The surface that this minibinder covered on the anti-sigma F factor antagonist from Clostridium was formed by helices and their adjoining loops. It offered a patch of hydrophobic side chains, bordered by polar and charged ones.

Target sequence: MWKIEEVCNVKIIYLDKEFYLDSNEVFEALIKETLEEKNKIVILSLKNIEFINSTMLGEILRFYKELIHSKGELVISSLSEDIRNLLEVTRINKIIKIFESEVEAIEYFKSLDIDYNNIKRDKK

Starting binder, 75 residues: SNAQKILDNLFPDMIKMLKDSGIFDPKDEDEEQKYIKKIRKVMEKIAKNSKSEEELIKEIFSFMRIFIKILLKEQ

Backbone model:
């Protein structure tokens, strides 16, 4: 069972072994719900997963594409060595940002928000 | 093992496809060998998580299909 948290307007989704299910209606509904939200910034944590199959990888890529098309963002955190190698050989690590932890990913988004606010403030 | 024999048979064709695509363009032989070794490690992990030889073959081709889609998008 995956978990969902919101921290600093960032949604953190902790995937679990149940993500292996084909035609996962729950994951489809999660994507649709996230796309309807005002804030579409997602950290996809793989800390509870040691391996992903091709179906899971395809679903992650679809989620990424949907978020980018909706002017959101998806990053991945907490990769095992095996998943890191998989993303490197498939070159997905060049498309989706990867962080060592959820904390690092949150700090990245907080730094962008601070810079963005400073730019707007200066323009006033 | 039978999984190892399957990997040994598929691996050369997979590497050739990656080279022919042009995205696997290492600047020297050392970089090429490092990437090839990493691909092999990934395939071995797929084999460990596959329940049958048929599943292993399907997964390898499914990952190759994803890679090709990424390549086409990166043009």
């Amino acid at each position: 069972m995956w978990k969902i948290e919101e921290v600093c307007n960032v949604k953190i989704i902790y995937l679990d072994k149940e993500f292996y299910l084909d035609s996962n209606e729950v994951f489809e509904a999660l994507i649709k719900e996230t796309l309807e939200e005002k804030n579409k910034i997602v950290i996809l944590s793989l800390k509870n997963i040691e391996f992903i199959n091709s179906t899971m990888l395809g679903e992650i890529l679809r989620f990424y594409k949907e978020l980018i098309h909706s002017k959101g963002e998806l990053v991945i955190s907490s990769l095992s060595e095996d998943i890191r190698n998989l993303l490197e050989v498939t070159r997905i690590n060049k498309i989706i940002k990867i962080f060592e932890s959820e904390v690092e990913a949150i700090e990245y988004f907080k730094s962008l928000d601070i810079d963005y606010n400073n730019i707007k403030r200066d323009k006033k | 093992s039978n999984a190892q024999k399957i990997l040994d048979n598929l691996f050369p064709d997979m590497i050739k496809m990656l080279k022919d695509s042009g995205i696997f363009d290492p600047k020297d032989e050392d970089e090429e060998q490092k990437y090839i070794k990493k691909i092999r490690k990934v395939m071995e992990k797929i084999a460990k998580n596959s329940k049958s030889e048929e599943e292993l073959i399907k997964e390898i081709f499914s990952f190759m299909r994803i890679f090709i889609k990424i390549l086409l998008k990166e043009q």

All structures and outcomes described here came from computation, and none was measured. Each round mutated the incumbent, the best binder so far, and was judged against it.

Round 1 made Ile46Asp in the binder's second helix, where isoleucine rested against target Phe51. Predicted affinity fell sharply, and no reliable binding pose emerged. A carboxylate was probably a poor partner for the aromatic ring.

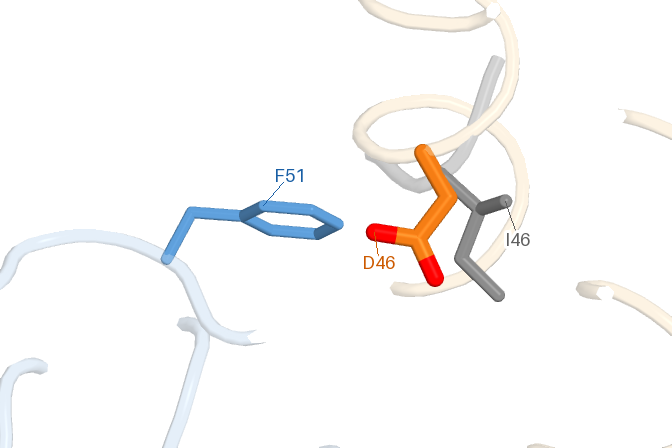
Ile46Asp overlaid on the starting pose beside target Phe51, with the old side chain gray, the new one orange and the target blue. In every panel, a dashed line is a polar contact in that particular model; some don't hold up in repeat predictions, and the text doesn't count them.

Round 2 tried Ile23Val + Tyr35Phe + Asn49His + Glu59Arg. Ile23 touched target Arg91 and Asn49 target Phe51, while Tyr35 hydrogen-bonded to the target's Val89 backbone and Glu59 to its Ser54. The modelled interface became much weaker, with no dependable pose. Lost hydrogen bonds may have contributed, but no single mutation could be blamed.

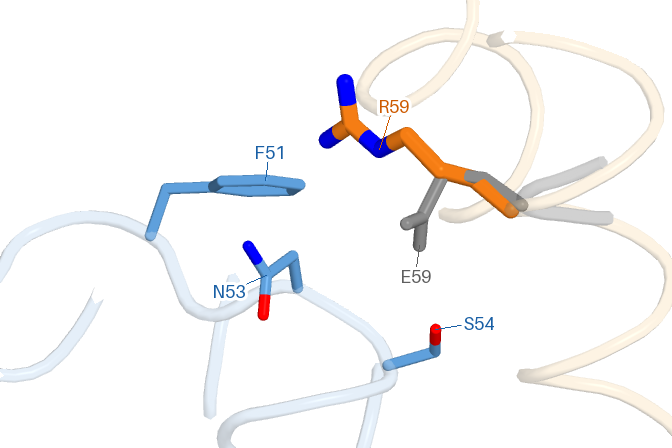
Glu59Arg overlaid on the starting pose, near target Phe51, Asn53 and Ser54.

Round 3 combined Ile46Val + Ser62Phe + Ile66Trp. Ile46 met target Phe51; in the third helix, Ser62 grazed target Ser54 and Ile66 lay against target Ser54 and Leu57. Predicted engagement persisted about unchanged, and the incumbent stayed. Valine kept its partner, phenylalanine leaned on Ser54, and tryptophan reached target Leu61, Thr90 and Ile92. Contacts lost by binder Phe63 and Lys38 may have offset these gains.

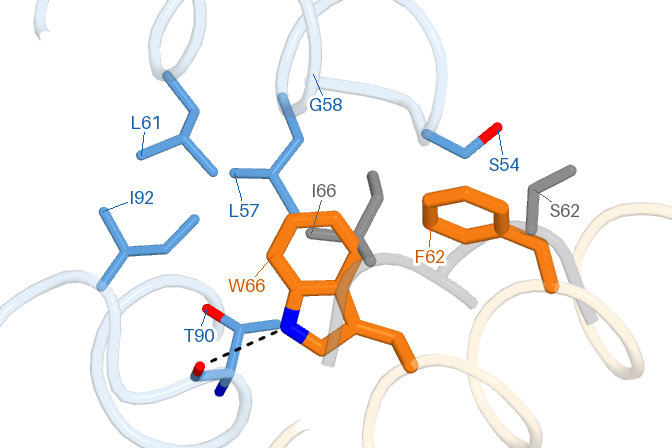
Ile66Trp + Ser62Phe among target Ser54, Leu57, Leu61, Thr90 and Ile92.

Round 4 introduced Tyr35Trp + Lys38Val + Phe63Val + Ile70Val. Tyr35 held target Val89, Lys38 formed a salt bridge with target Glu88, Phe63 covered target Leu57 and Leu86, and Ile70 met target Ile92 and Ile95. The mutations left predicted affinity far lower, and the binder could not be placed reliably. Losing a salt bridge and hydrophobic bulk together was a plausible cause.

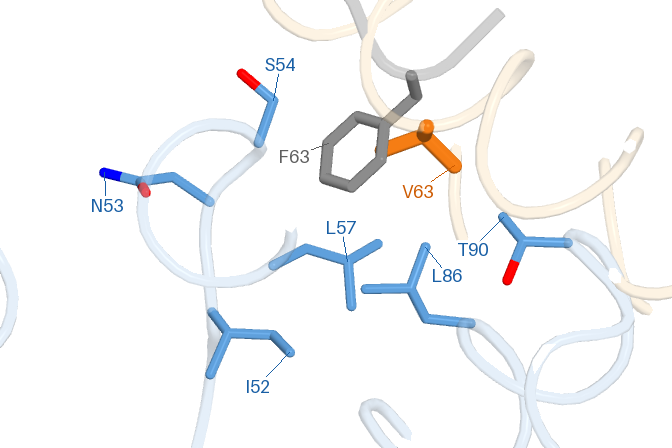
Phe63Val overlaid on the starting pose, near target Leu57, Leu86 and Thr90.

Round 5 applied Lys45Asp + Phe63Tyr, changing a lysine paired with target Asp82 and the ring over the target's leucines. The computed interface became far weaker and lacked a trustworthy pose. Repulsion between aspartates, burial of a hydroxyl, or both could explain this.

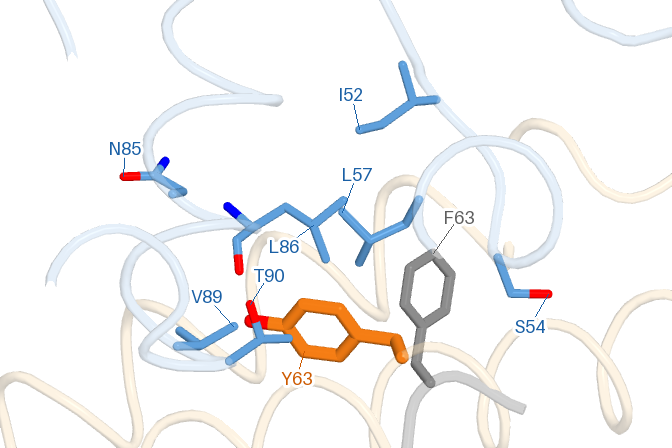
Phe63Tyr overlaid on the starting pose, near target Leu57, Leu86, Val89 and Thr90.

Round 6 tested Lys38Arg + Ile66Thr, at the bridge to target Glu88 and the contact with target Ser54 and Leu57. Predicted engagement waned steeply, leaving no convincing complex. Arginine preserved the charge, so the smaller, more polar threonine was the likelier cause, though it was not tested alone.

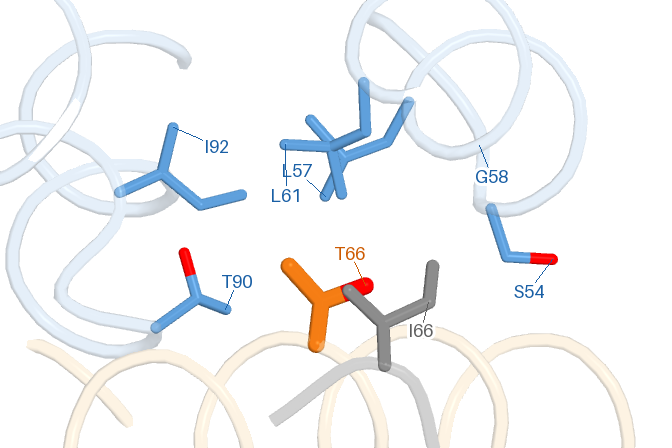
Ile66Thr overlaid on the starting pose, near target Ser54, Leu57 and Leu61.

Round 7 made only Glu59His, replacing the hydrogen-bond partner of target Ser54. This left predicted affinity much lower and the pose uncertain. Histidine presumably could not reproduce the carboxylate's bonds to the serine and its backbone.

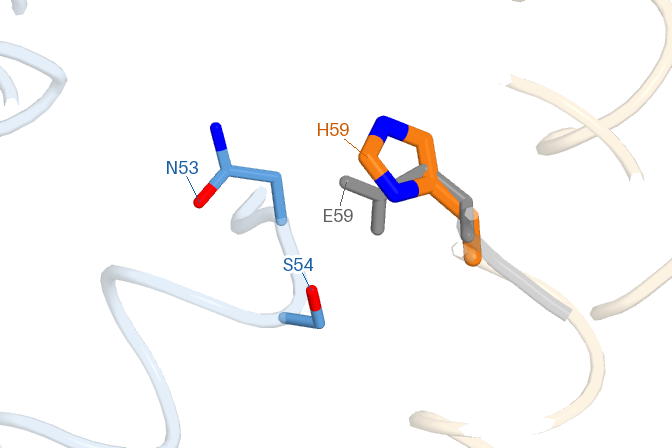
Glu59His overlaid on the starting pose, beside target Asn53 and Ser54.

Round 8 paired Pro26Phe + Asn49His. Pro26, in a loop, had no lasting target contact, while Asn49 touched target Phe51. The modelled interface became stronger, and this variant became the incumbent. Histidine stayed against Phe51, phenylalanine brushed target Arg91, and binder Asp25 gained a salt bridge to that arginine. Either an adjusted loop or better ring packing might have helped.

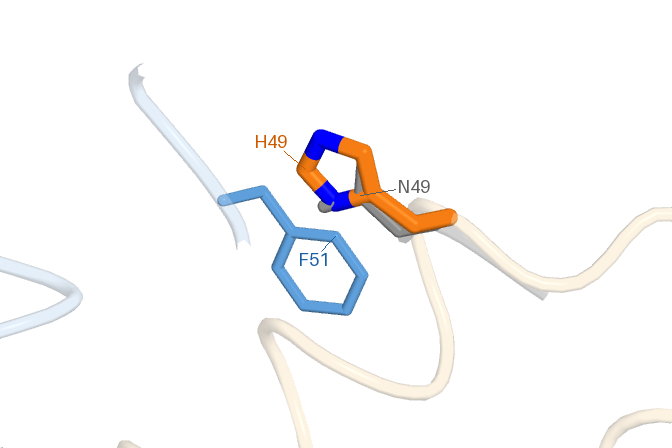
Asn49His beside target Phe51.

Round 9 brought Asp25Phe + Lys38Met + Phe67Met + Glu74Ala. Asp25 and Lys38 bridged to target Arg91 and Glu88 respectively, Phe67 covered target Val89 and Thr90, and Glu74 skimmed Arg91. Predicted engagement held roughly steady, so the mutations were dropped. Both bridges vanished, but both methionines packed against Val89, suggesting that those charge pairs were dispensable in this combination.

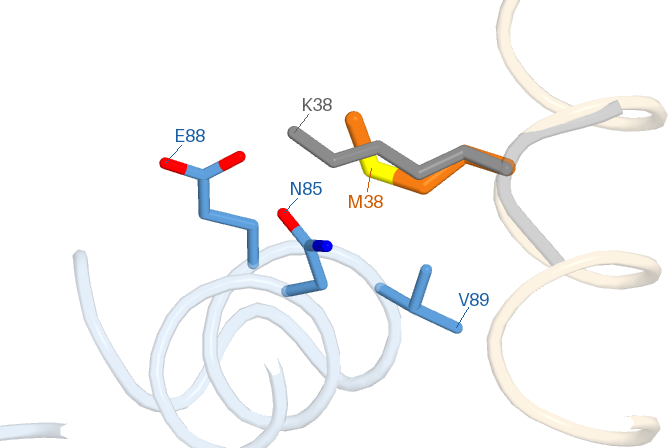
Lys38Met near target Asn85, Glu88 and Val89.

Round 10 made Ile70Val, trimming a side chain that touched target Leu61, Ile92 and Ile95. Predicted affinity came out higher, and the mutation was kept. Valine exchanged Leu61 for target Arg91, and binder Glu59 gained hydrogen bonds to target Asn53 and Thr55, although binder Asp25 lost its bridge. The smaller residue may have let the helix settle differently.

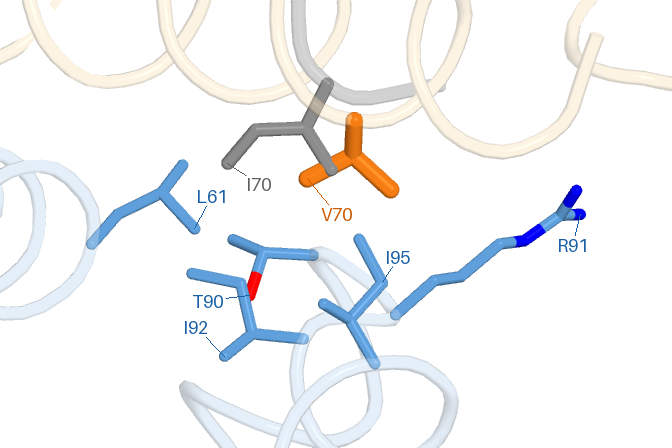
Ile70Val among target Leu61, Arg91, Ile92 and Ile95.

Round 11 tried Lys45Val + Ser62Gln + Phe63Leu. Lys45 paired with target Asp82, Ser62 touched target Ser54 and bonded to target Thr55, and Phe63 covered target Leu86, Val89 and Thr90. The computed interface grew stronger, and all three were carried forward. Valine lay against target Phe51 and Asp82, glutamine stayed on Ser54, and leucine made only glancing contacts. Added packing at Phe51 may have helped, but the contacts did not fully explain the gain.

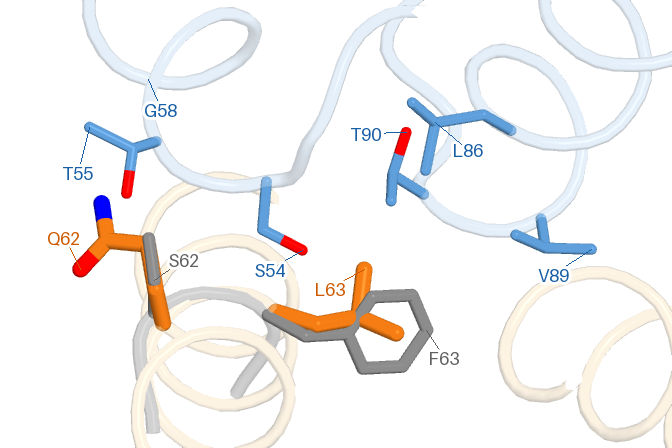
Phe63Leu + Ser62Gln near target Ser54, Thr55, Leu86 and Thr90.

Round 12 combined Glu59Asp + Phe67Met + Lys73Ser + Glu74Leu. Glu59 bonded to target Ser54 and Thr55, Phe67 covered target Val89 and Thr90, Lys73 grazed target Ile95, and Glu74 had no steady partner. Predicted engagement intensified, giving a new incumbent. Aspartate concentrated its hydrogen bonds on Ser54, methionine and serine kept the old contacts, and leucine reached target Lys94 and Ile95. The set plausibly extended the hydrophobic contact while preserving the carboxylate anchor.

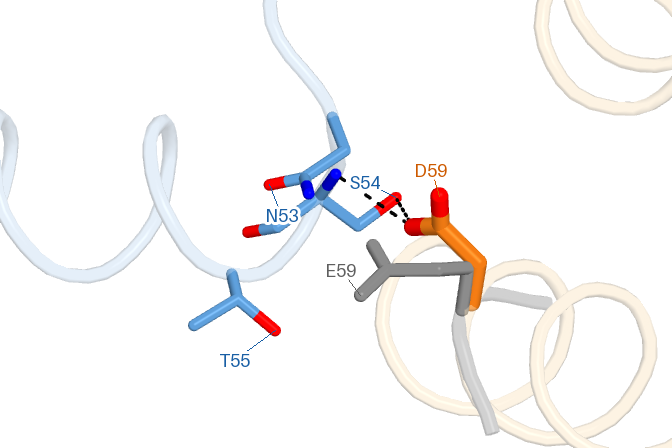
Glu59Asp beside target Asn53, Ser54 and Thr55.

Round 13 introduced Lys38Asn + Ile39Val + Ile66Phe. Lys38 bridged to target Glu88, Ile39 met target Val89, and Ile66 touched target Ser54, Leu57 and Thr90. The mutations left predicted affinity lower and were discarded. Asparagine lost the bridge, while valine kept its contact. Phenylalanine reached more of the target, but binder Asp59, Gln62 and Val70 each lost a contact, as though the ring had displaced its helix.

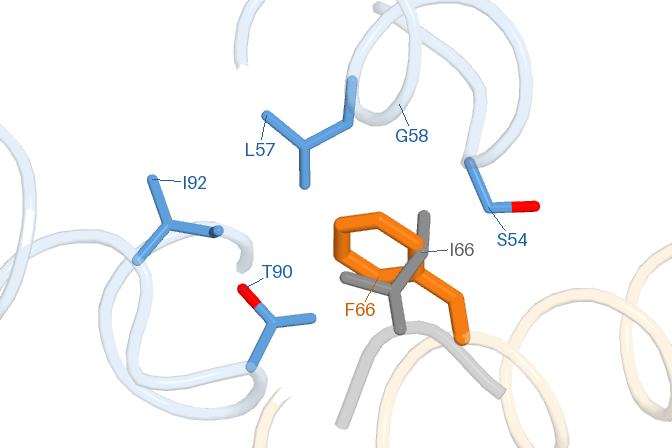
Ile66Phe among target Ser54, Leu57, Gly58, Thr90 and Ile92.

Round 14 tested Lys41Ser + Val42Thr + Met67Leu. Lys41 paired with target Glu81, Val42 nestled among target Asn85, Leu86 and Val89, and Met67 covered target Val89 and Thr90. The modelled interface became weaker, so the incumbent stood. The salt bridge disappeared, threonine retained only Leu86, and leucine only Val89. Thinner coverage of this target helix was the likely cost.

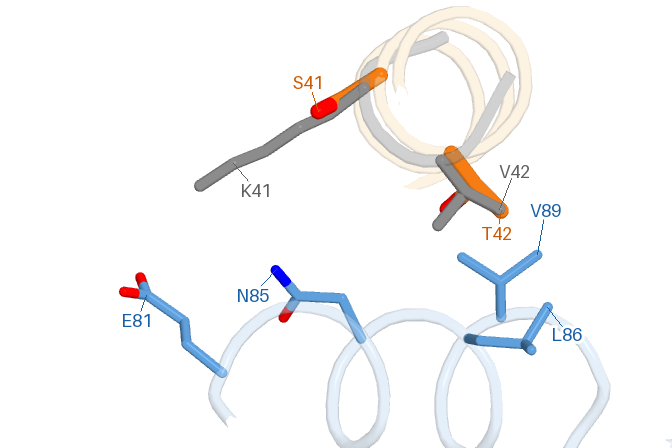
Val42Thr + Lys41Ser near target Glu81, Asn85, Leu86 and Val89.

Round 15 applied Lys41Gln + Ile66Arg + Lys69Arg + Leu74Phe. Lys41 bridged to target Glu81, Ile66 packed around target Leu57, Lys69 brushed target Leu61 and Lys65, and Leu74 met target Lys94 and Ile95. Predicted engagement waned, and the variant was set aside. Arg66 traded packing for hydrogen bonds to target Ser54, glutamine lost the bridge, Arg69 found no steady partner, and phenylalanine kept only Ile95. The new polar bonds probably could not repay these losses.

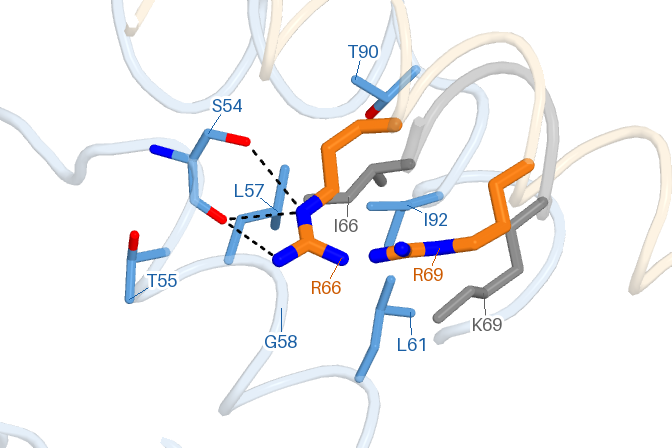
Ile66Arg + Lys69Arg near target Ser54, Leu57, Leu61 and Thr90.

Round 16 made Asp25Glu + Val45Thr. Asp25 was again paired with target Arg91, and Val45 touched target Phe51 and Asp82. Predicted affinity stayed about where it was, and the incumbent remained. Threonine, shaped much like valine, kept both contacts, while glutamate lost the bridge, again suggesting that it mattered little.

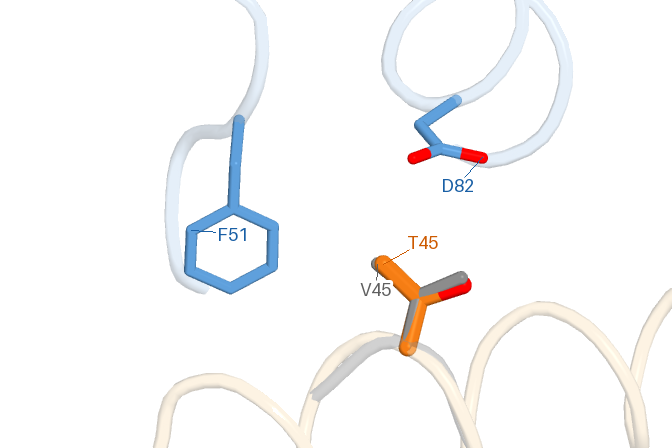
Val45Thr beside target Phe51 and Asp82.

The best design was therefore the incumbent from round 12, predicted to bind far better than the start. It carried Pro26Phe + Lys45Val + Asn49His + Glu59Asp + Ser62Gln + Phe63Leu + Phe67Met + Ile70Val + Lys73Ser + Glu74Leu.

Final sequence: SNAQKILDNLFPDMIKMLKDSGIFDFKDEDEEQKYIKKIRKVMEVIAKHSKSEEELIKDIFQLMRIMIKVLLSLQ

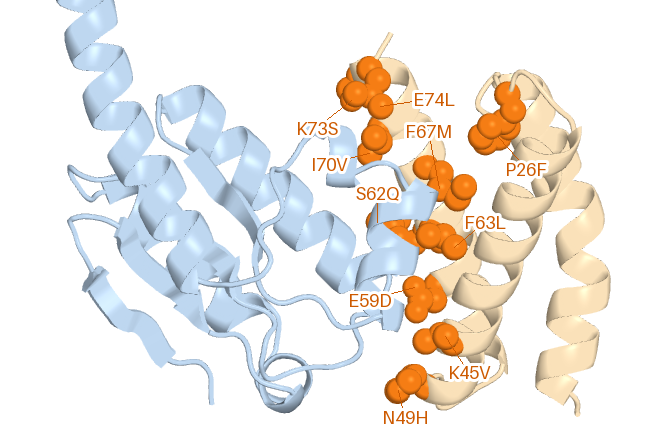
The final complex, with the target pale blue, the binder pale orange and side chains that differ from the start as orange spheres.

The predictions favored moderately sized hydrophobic side chains across this target: binder Ile39, Val42 and Met67 around target Val89, Ile66 against target Leu57, and Val70 and Leu74 by target Ile95. Binder Val45, Ile46 and His49 covered target Phe51. Among polar contacts, they most clearly favored a carboxylate at binder position 59 facing target Ser54. The best design also kept Tyr35's hydrogen bond to the target backbone and lysines facing target Glu81 and Glu88, though their separate value was untested.

The clearest things to avoid were aspartate at binder position 46 and histidine at 59. Evidence from combined mutations also argued against polar side chains at 42 and 66, and variants with larger rings at 66 touched more of the target there without improving predicted binding.